The target was a DUF2249 domain-containing protein from Actinomycetes.

Target sequence: MNLPLVDASKGPSIPTLNASEIPHAVRHGAIHGALGTLNVGESMILIAPHDPLPLLKEVDQREESFTREYLKKEPKEVHIKFTRTA

Starting nanobody, numbered sequentially along the chain: QVQLQESGGGLVQAGGSLRLSCAASGRTSGIIIMGWFRQAPGTEREFVAAIVWRGGSTYYADSVKGRFTISIDKAKNTVYLQMNSLKPEDTAVYYCAATGFFPGSSSKTYWGQGTQVTVSS

Folding the sequences together gives this model.
Amino acid sequence: MNLPLVDASKGPSIPTLNASEIPHAVRHGAIHGALGTLNVGESMILIAPHDPLPLLKEVDQREESFTREYLKKEPKEVHIKFTRTA
Amino acid sequence: QVQLQESGGGLVQAGGSLRLSCAASGRTSGIIIMGWFRQAPGTEREFVAAIVWRGGSTYYADSVKGRFTISIDKAKNTVYLQMNSLKPEDTAVYYCAATGFFPGSSSKTYWGQGTQVTVSS
Repeated sequence: MNLPLVDASKGPSIPTLNASEIPHAVRHGAIHGALGTLNVGESMILIAPHDPLPLLKEVDQREESFTREYLKKEPKEVHIKFTRTA
Repeated sequence: QVQLQESGGGLVQAGGSLRLSCAASGRTSGIIIMGWFRQAPGTEREFVAAIVWRGGSTYYADSVKGRFTISIDKAKNTVYLQMNSLKPEDTAVYYCAATGFFPGSSSKTYWGQGTQVTVSS
């Protein structure tokens, strides 16, 4: 049986990873795991309790290329949309 | 929507080995990381080991490095913890954890019921 084409659009349900719901010891690993699921053109949203500058440096070191856009940037709540470009 | 079932716990002498297994079922295609935590009576749950589902990067607590190895069998949706050179200090209930990452919802971490590991002198 052919499965239905998995949603080729990322628009209606961009997957979201909430860092505060992930045990601290594995947060960076989980975020990198989520980024690794993205094909070129796909996006995810990270919700973090602070601007995650150390994580962003790690993302820049990955072989894949991502752009990022702050959807919300408040002192205790940051939403970042990552989009894989290569 | 992810269920986790641990197995492989038991009683073992110090210096011995055990292999824990954790089988995931349900919406397993969204799992991005799986791992093990443990809790001894009167203590907080502590991290032991984790593995990223894609790519296979591993993370270990300092107290278990060199003695424990985490691995996965993707075909069985199962994570393993090989525990060698066991010490009485490793005695705890071991919990499997998995983080799910699904379209249209926030991520969530799922926990198993735990399996007892007892290391005797």

All structures and changes in binding described here came from computation, not from experiment.

## Variant 1: I33T and P103R

With I33T in CDR1 and P103R in CDR3, predicted affinity fell sharply. Binder I33 had rested against target V26, G29 and A30, while P103 only grazed target S13 and P15. The variant could not be placed reliably, so neither the polar threonine nor the charged arginine could be singled out.

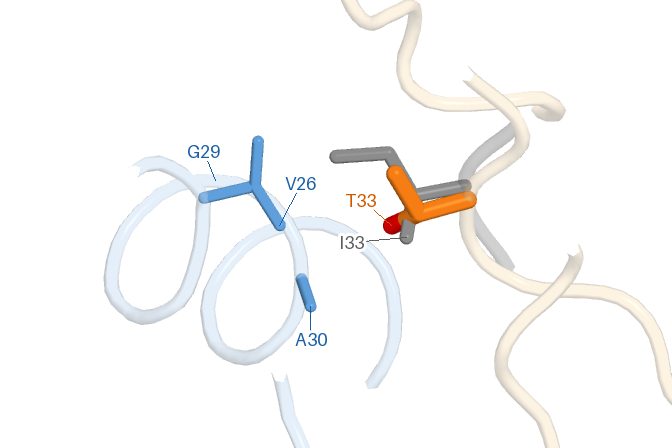
I33T beside target V26, G29 and A30, with the old side chain gray, the new one orange and target residues blue. Only one of the repeated predictions is pictured each time, with dashes for its possible hydrogen bonds; a bond that most other predictions lack is treated as absent in the text.

## Variant 2: T99L and F101L

The CDR3 pair T99L and F101L ranked better and became the running best. Leucine at 99 kept threonine's contact with target I22, perhaps offering a better hydrophobic match. L101 retained target P15, T16, L17 and A34 but no longer reached M44. Binder S105 also gained a backbone hydrogen bond with target T16.

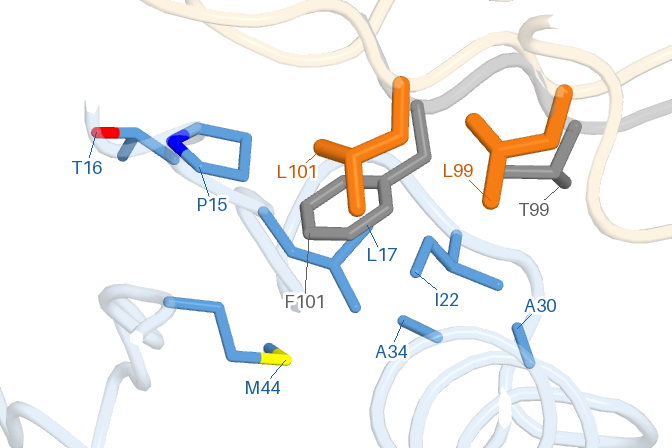
T99L and F101L with target P15, T16, L17, I22, A34 and M44.

## Variant 3: S105A and S106I

Predicted affinity rose with S105A and S106I in CDR3, and both were carried forward. A105 kept the backbone bond to target T16, which needed no serine hydroxyl. Whereas S106 had only brushed T16, isoleucine packed against target T16 and N18. Binder G104 added a backbone bond with target I14, suggesting closer pairing of the loop along the target's strand.

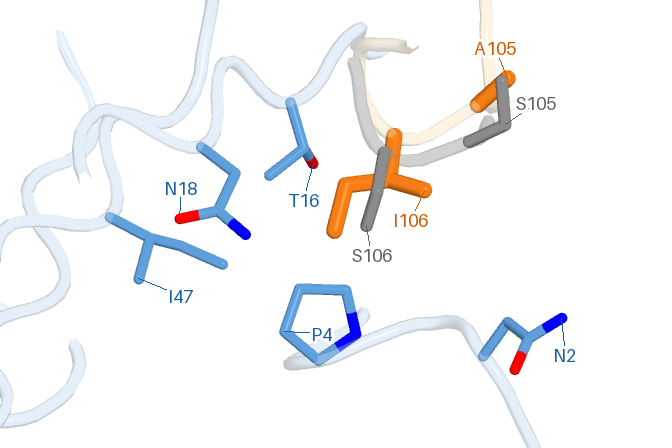
S105A and S106I near target T16 and N18.

## Variant 4: R54H

R54H in CDR2 left predicted affinity about level and was not kept. Arginine had leaned on target T37, which the shorter histidine hardly reached. That contact apparently contributed little in this background.

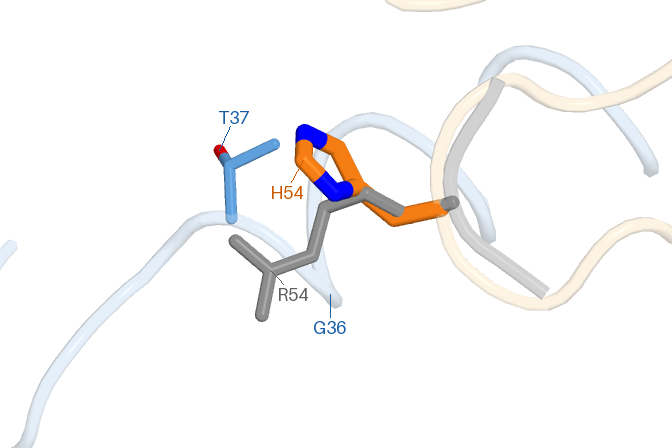
R54H next to target G36 and T37.

## Variant 5: I33V

The calculation favored I33V in CDR1, making it the new running best. Valine kept the contact with target A30. Binder A50 now met target V26, while binder F47 lost target A25 and binder L99 lost target L17. The smaller hydrophobic side chain may have let the helix settle differently against the nanobody.

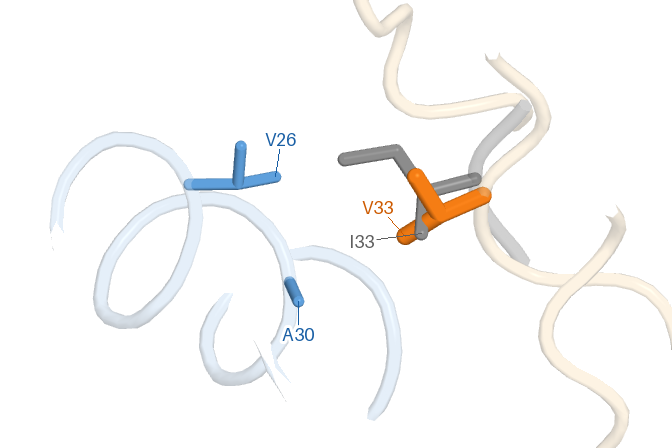
I33V facing target V26 and A30.

## Variant 6: V52I and F102G

A variant carrying V52I in CDR2 and F102G in CDR3 was predicted to bind worse and was dropped. Position 52 still lay against target G29, and 102 still only skimmed target P15. However, binder P103 lost target S13, and binder G104 lost its bond to target I14. Glycine may have loosened the loop, or isoleucine may have crowded the helix.

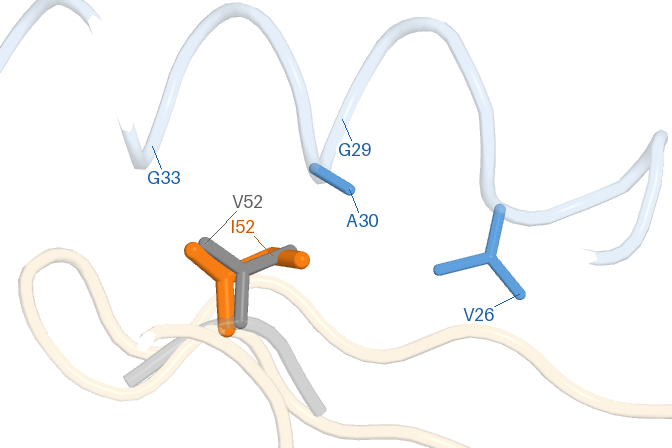
V52I with target V26, G29, A30 and G33.

## Variant 7: I32W and A50W

I32W in CDR1 together with A50W in CDR2 ranked far worse. In the running best, binder I32 touched target A34 and binder A50 touched target V26. No dependable model of the complex emerged, plausibly because one or both tryptophans were too bulky to fit against the helix.

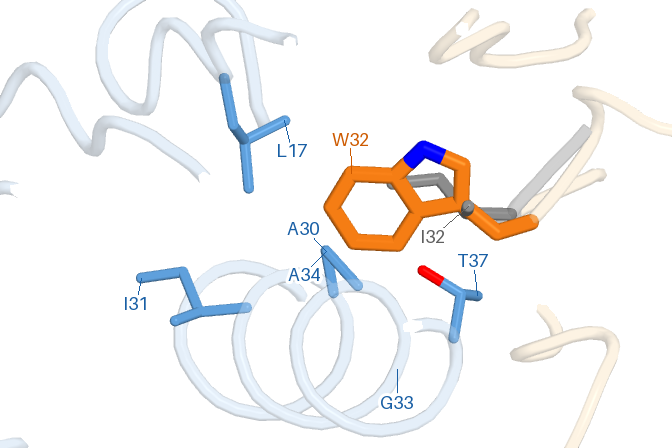
I32W near target A30, G33 and A34, with the variant laid onto the earlier design's pose.

## Variant 8: L99P and I106P

The CDR3 substitutions L99P and I106P were strongly disfavored by the calculation. L99 had covered target I22, and I106 had covered target T16 and N18; the variant's placement was uncertain. Proline restricts the backbone and lacks an amide hydrogen, so either substitution could have disrupted the loop's shape.

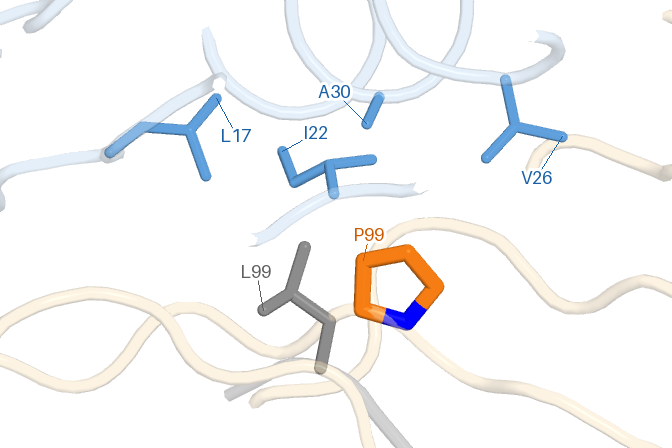
L99P with target L17, I22, V26 and A30.

## Variant 9: Y59R

On its own, Y59R in CDR2 caused a large fall in predicted affinity. Tyrosine had lain against target V26 and G29. Arginine kept V26, reached target A25 and hydrogen-bonded to its backbone, but left G29. The new bond apparently could not replace a flat ring over this nonpolar stretch of helix.

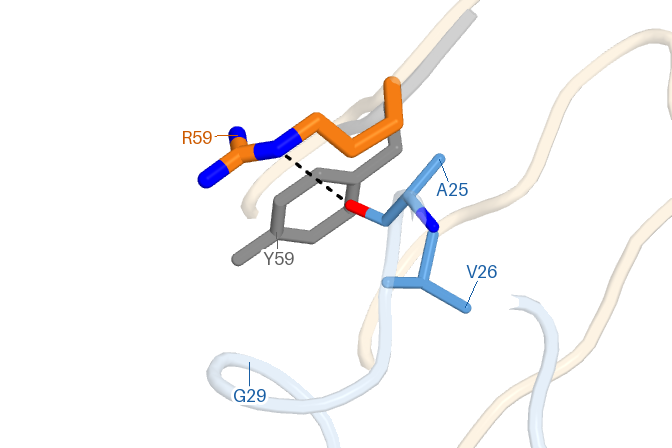
Y59R beside target A25, V26 and G29.

## Variant 10: L99I and P103F

With L99I and P103F in CDR3, the nanobody was predicted to bind much worse. I99 still met target I22, but F103 contacted target P15 in place of S13. The bond from binder G104 to target I14 disappeared, as did the contacts of binder I106 with target N18 and binder Y59 with target V26. Binder F47 regained target A25. Either isoleucine's branching near the backbone or the loss of proline's rigidity could have shifted the loop.

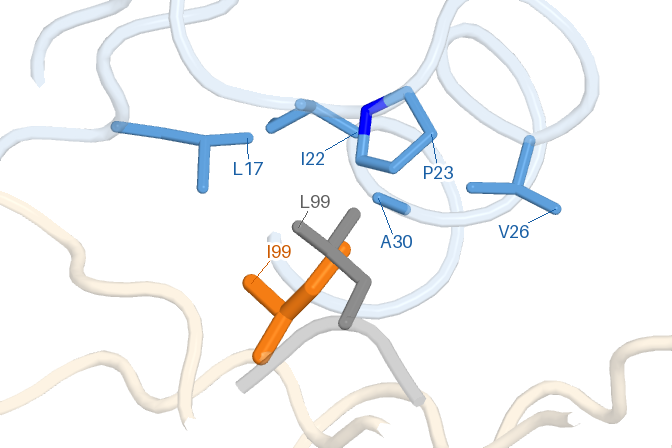
L99I with target L17, I22, P23 and V26.

## Variant 11: L99N

L99N in CDR3 ranked worse than the running best. Leucine had packed against target I22, whereas asparagine made only glancing contact with target L17, E21 and I22. Binder I32 gained target A30 and G33, and binder L101 gained target M44, but binder Y59, P103 and G104 lost their contacts with target G29, S13 and I14, respectively. A polar amide probably suited this hydrophobic spot poorly.

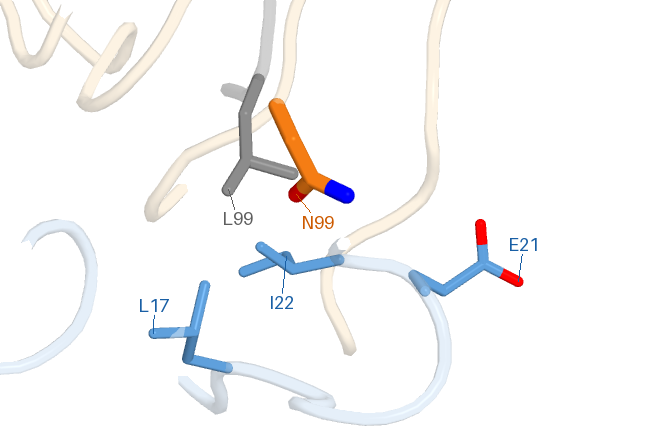
L99N near target L17, E21 and I22.

## Variant 12: W53L and R54H

Combining W53L and R54H in CDR2 raised predicted affinity, giving a new running best. Neither residue at 53 touched the target consistently. H54 kept the contacts with target G36 and T37 and the hydrogen bond to the G36 backbone that arginine had by then, and added target G33. R54H alone had been neutral before I33V was adopted, so L53 or V33 may have helped position the histidine.

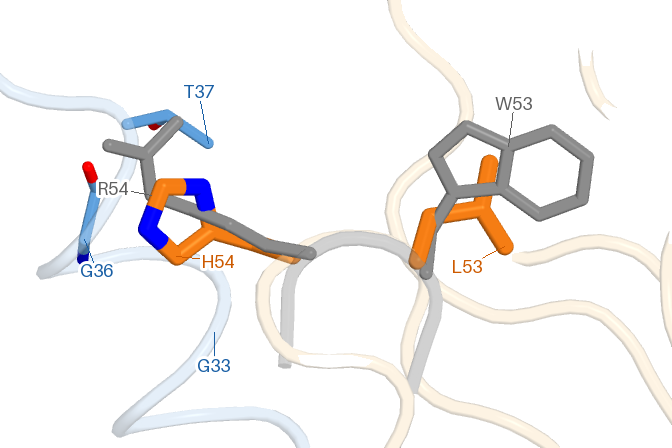
W53L and R54H with target G33, G36 and T37.

## Variant 13: L101F and P103A

The calculation disfavored L101F with P103A in CDR3, and neither was kept. Phenylalanine added target A34 and M44 to leucine's P15, T16 and L17, and binder I32 also gained A34. However, A103 only brushed target P12, S13 and P15, where proline had sat firmly on S13. Binder G104 lost its bond to target I14, and binder H54 lost target T37. Wider contact at 101 may not have offset a looser loop.

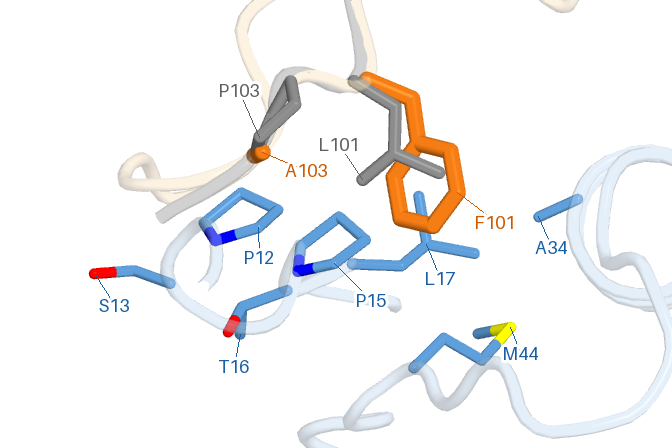
L101F and P103A with target S13, P15, T16, L17, A34 and M44.

## Variant 14: Y59A and L101V

Predicted affinity fell steeply with Y59A in CDR2 and L101V in CDR3. A59 touched target A25 instead of V26 and G29, and V101 kept target P15 but lost T16 and L17. Binder I32 picked up L17, yet binder F47 lost V26, and binder H54 lost both target T37 and its bond to G36. The shorter side chains probably left nonpolar surface poorly covered.

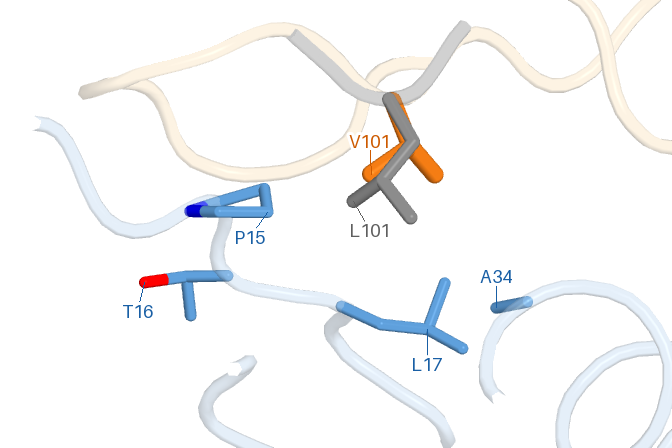
L101V beside target P15, T16 and L17.

## Variant 15: I106L

I106L in CDR3 ranked about the same, so isoleucine stayed. Both side chains rested on target T16, although binder H54 lost target T37 in the variant. Position 106 seemed to tolerate either shape of hydrophobic side chain.

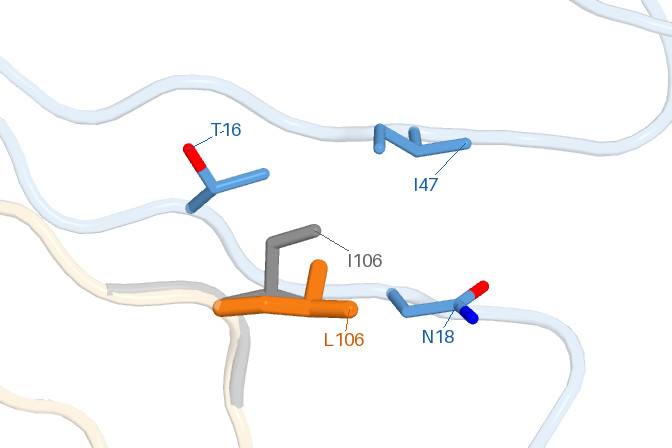
I106L near target T16 and N18.

## Variant 16: L101E and T109N

The CDR3 pair L101E and T109N was predicted to bind far worse. Glutamate retained only target P15, giving up T16 and L17. N109 hydrogen-bonded to the backbone of target E21, the residue T109 had also bonded to. Binder L99 gained L17, but binder F47 lost target P23 and binder G104 lost its bond to target I14. Burying a charge at 101 was a plausible cost, though the substitutions were not separated.

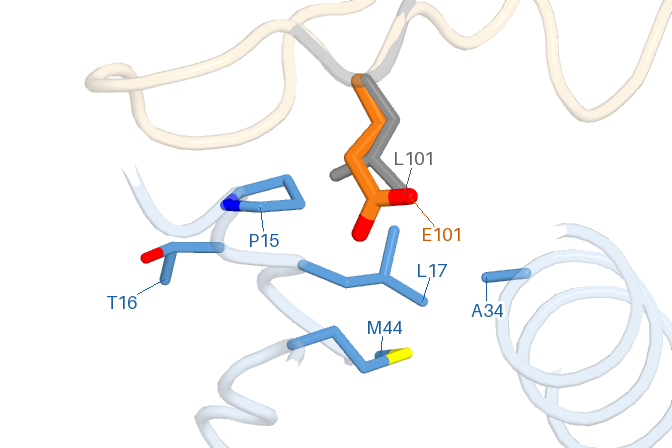
L101E with target P15, T16, L17, A34 and M44.

## Variant 17: V52L

V52L in CDR2 ranked far worse and was dropped. Leucine still touched target G29, but binder Y59 lost that contact and binder H54 lost target G33 and T37. Glycine lets a partner approach closely, so the longer side chain may have pushed CDR2 away from the helix.

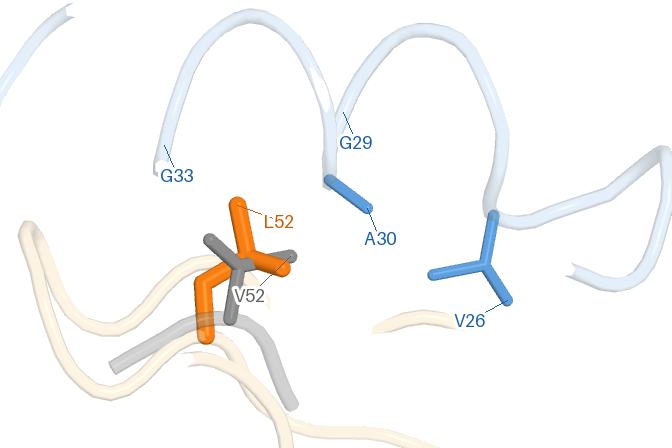
V52L facing target V26, G29, A30 and G33.

## What the predictions favored

Variant 12 was the best overall, with a confidently modelled interface and much higher predicted affinity than the start. It carried I33V, W53L, R54H, T99L, F101L, S105A and S106I.

Final sequence: QVQLQESGGGLVQAGGSLRLSCAASGRTSGIIVMGWFRQAPGTEREFVAAIVLHGGSTYYADSVKGRFTISIDKAKNTVYLQMNSLKPEDTAVYYCAALGLFPGAISKTYWGQGTQVTVSS

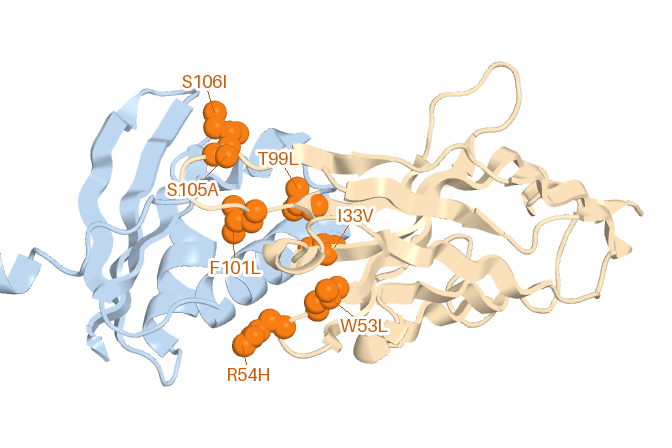
The final complex, with the target pale blue, the binder pale orange and side chains that differ from the start as orange spheres.

Against the target's helical surface from A25 to T37, the predictions favored compact nonpolar residues at binder V33, A50 and V52, with the ring of Y59 over target V26 and G29. Binder framework residues F37 and F47 covered target P23, and binder H54 bonded to the target's G36 backbone.

Along the target's S13–N18 stretch, they favored a CDR3 that paired backbone to backbone through G104, A105 and S107, with P103 against target S13. Binder L99 on target I22, L101 on target P15–L17, and isoleucine or leucine at 106 supplied hydrophobic packing. Binder S107 and T109 hydrogen-bonded to target E21.

The clearest substitutions to avoid were leucine at 52, arginine at 59 and asparagine at 99. Tryptophans at 32 and 50, prolines at 99 and 106, valine or glutamate at 101, and replacements of P103 were also disfavored, but only in pairs. Every variant seen to lose the bond between binder G104 and target I14 ranked worse, so the predictions favored keeping that loop in place.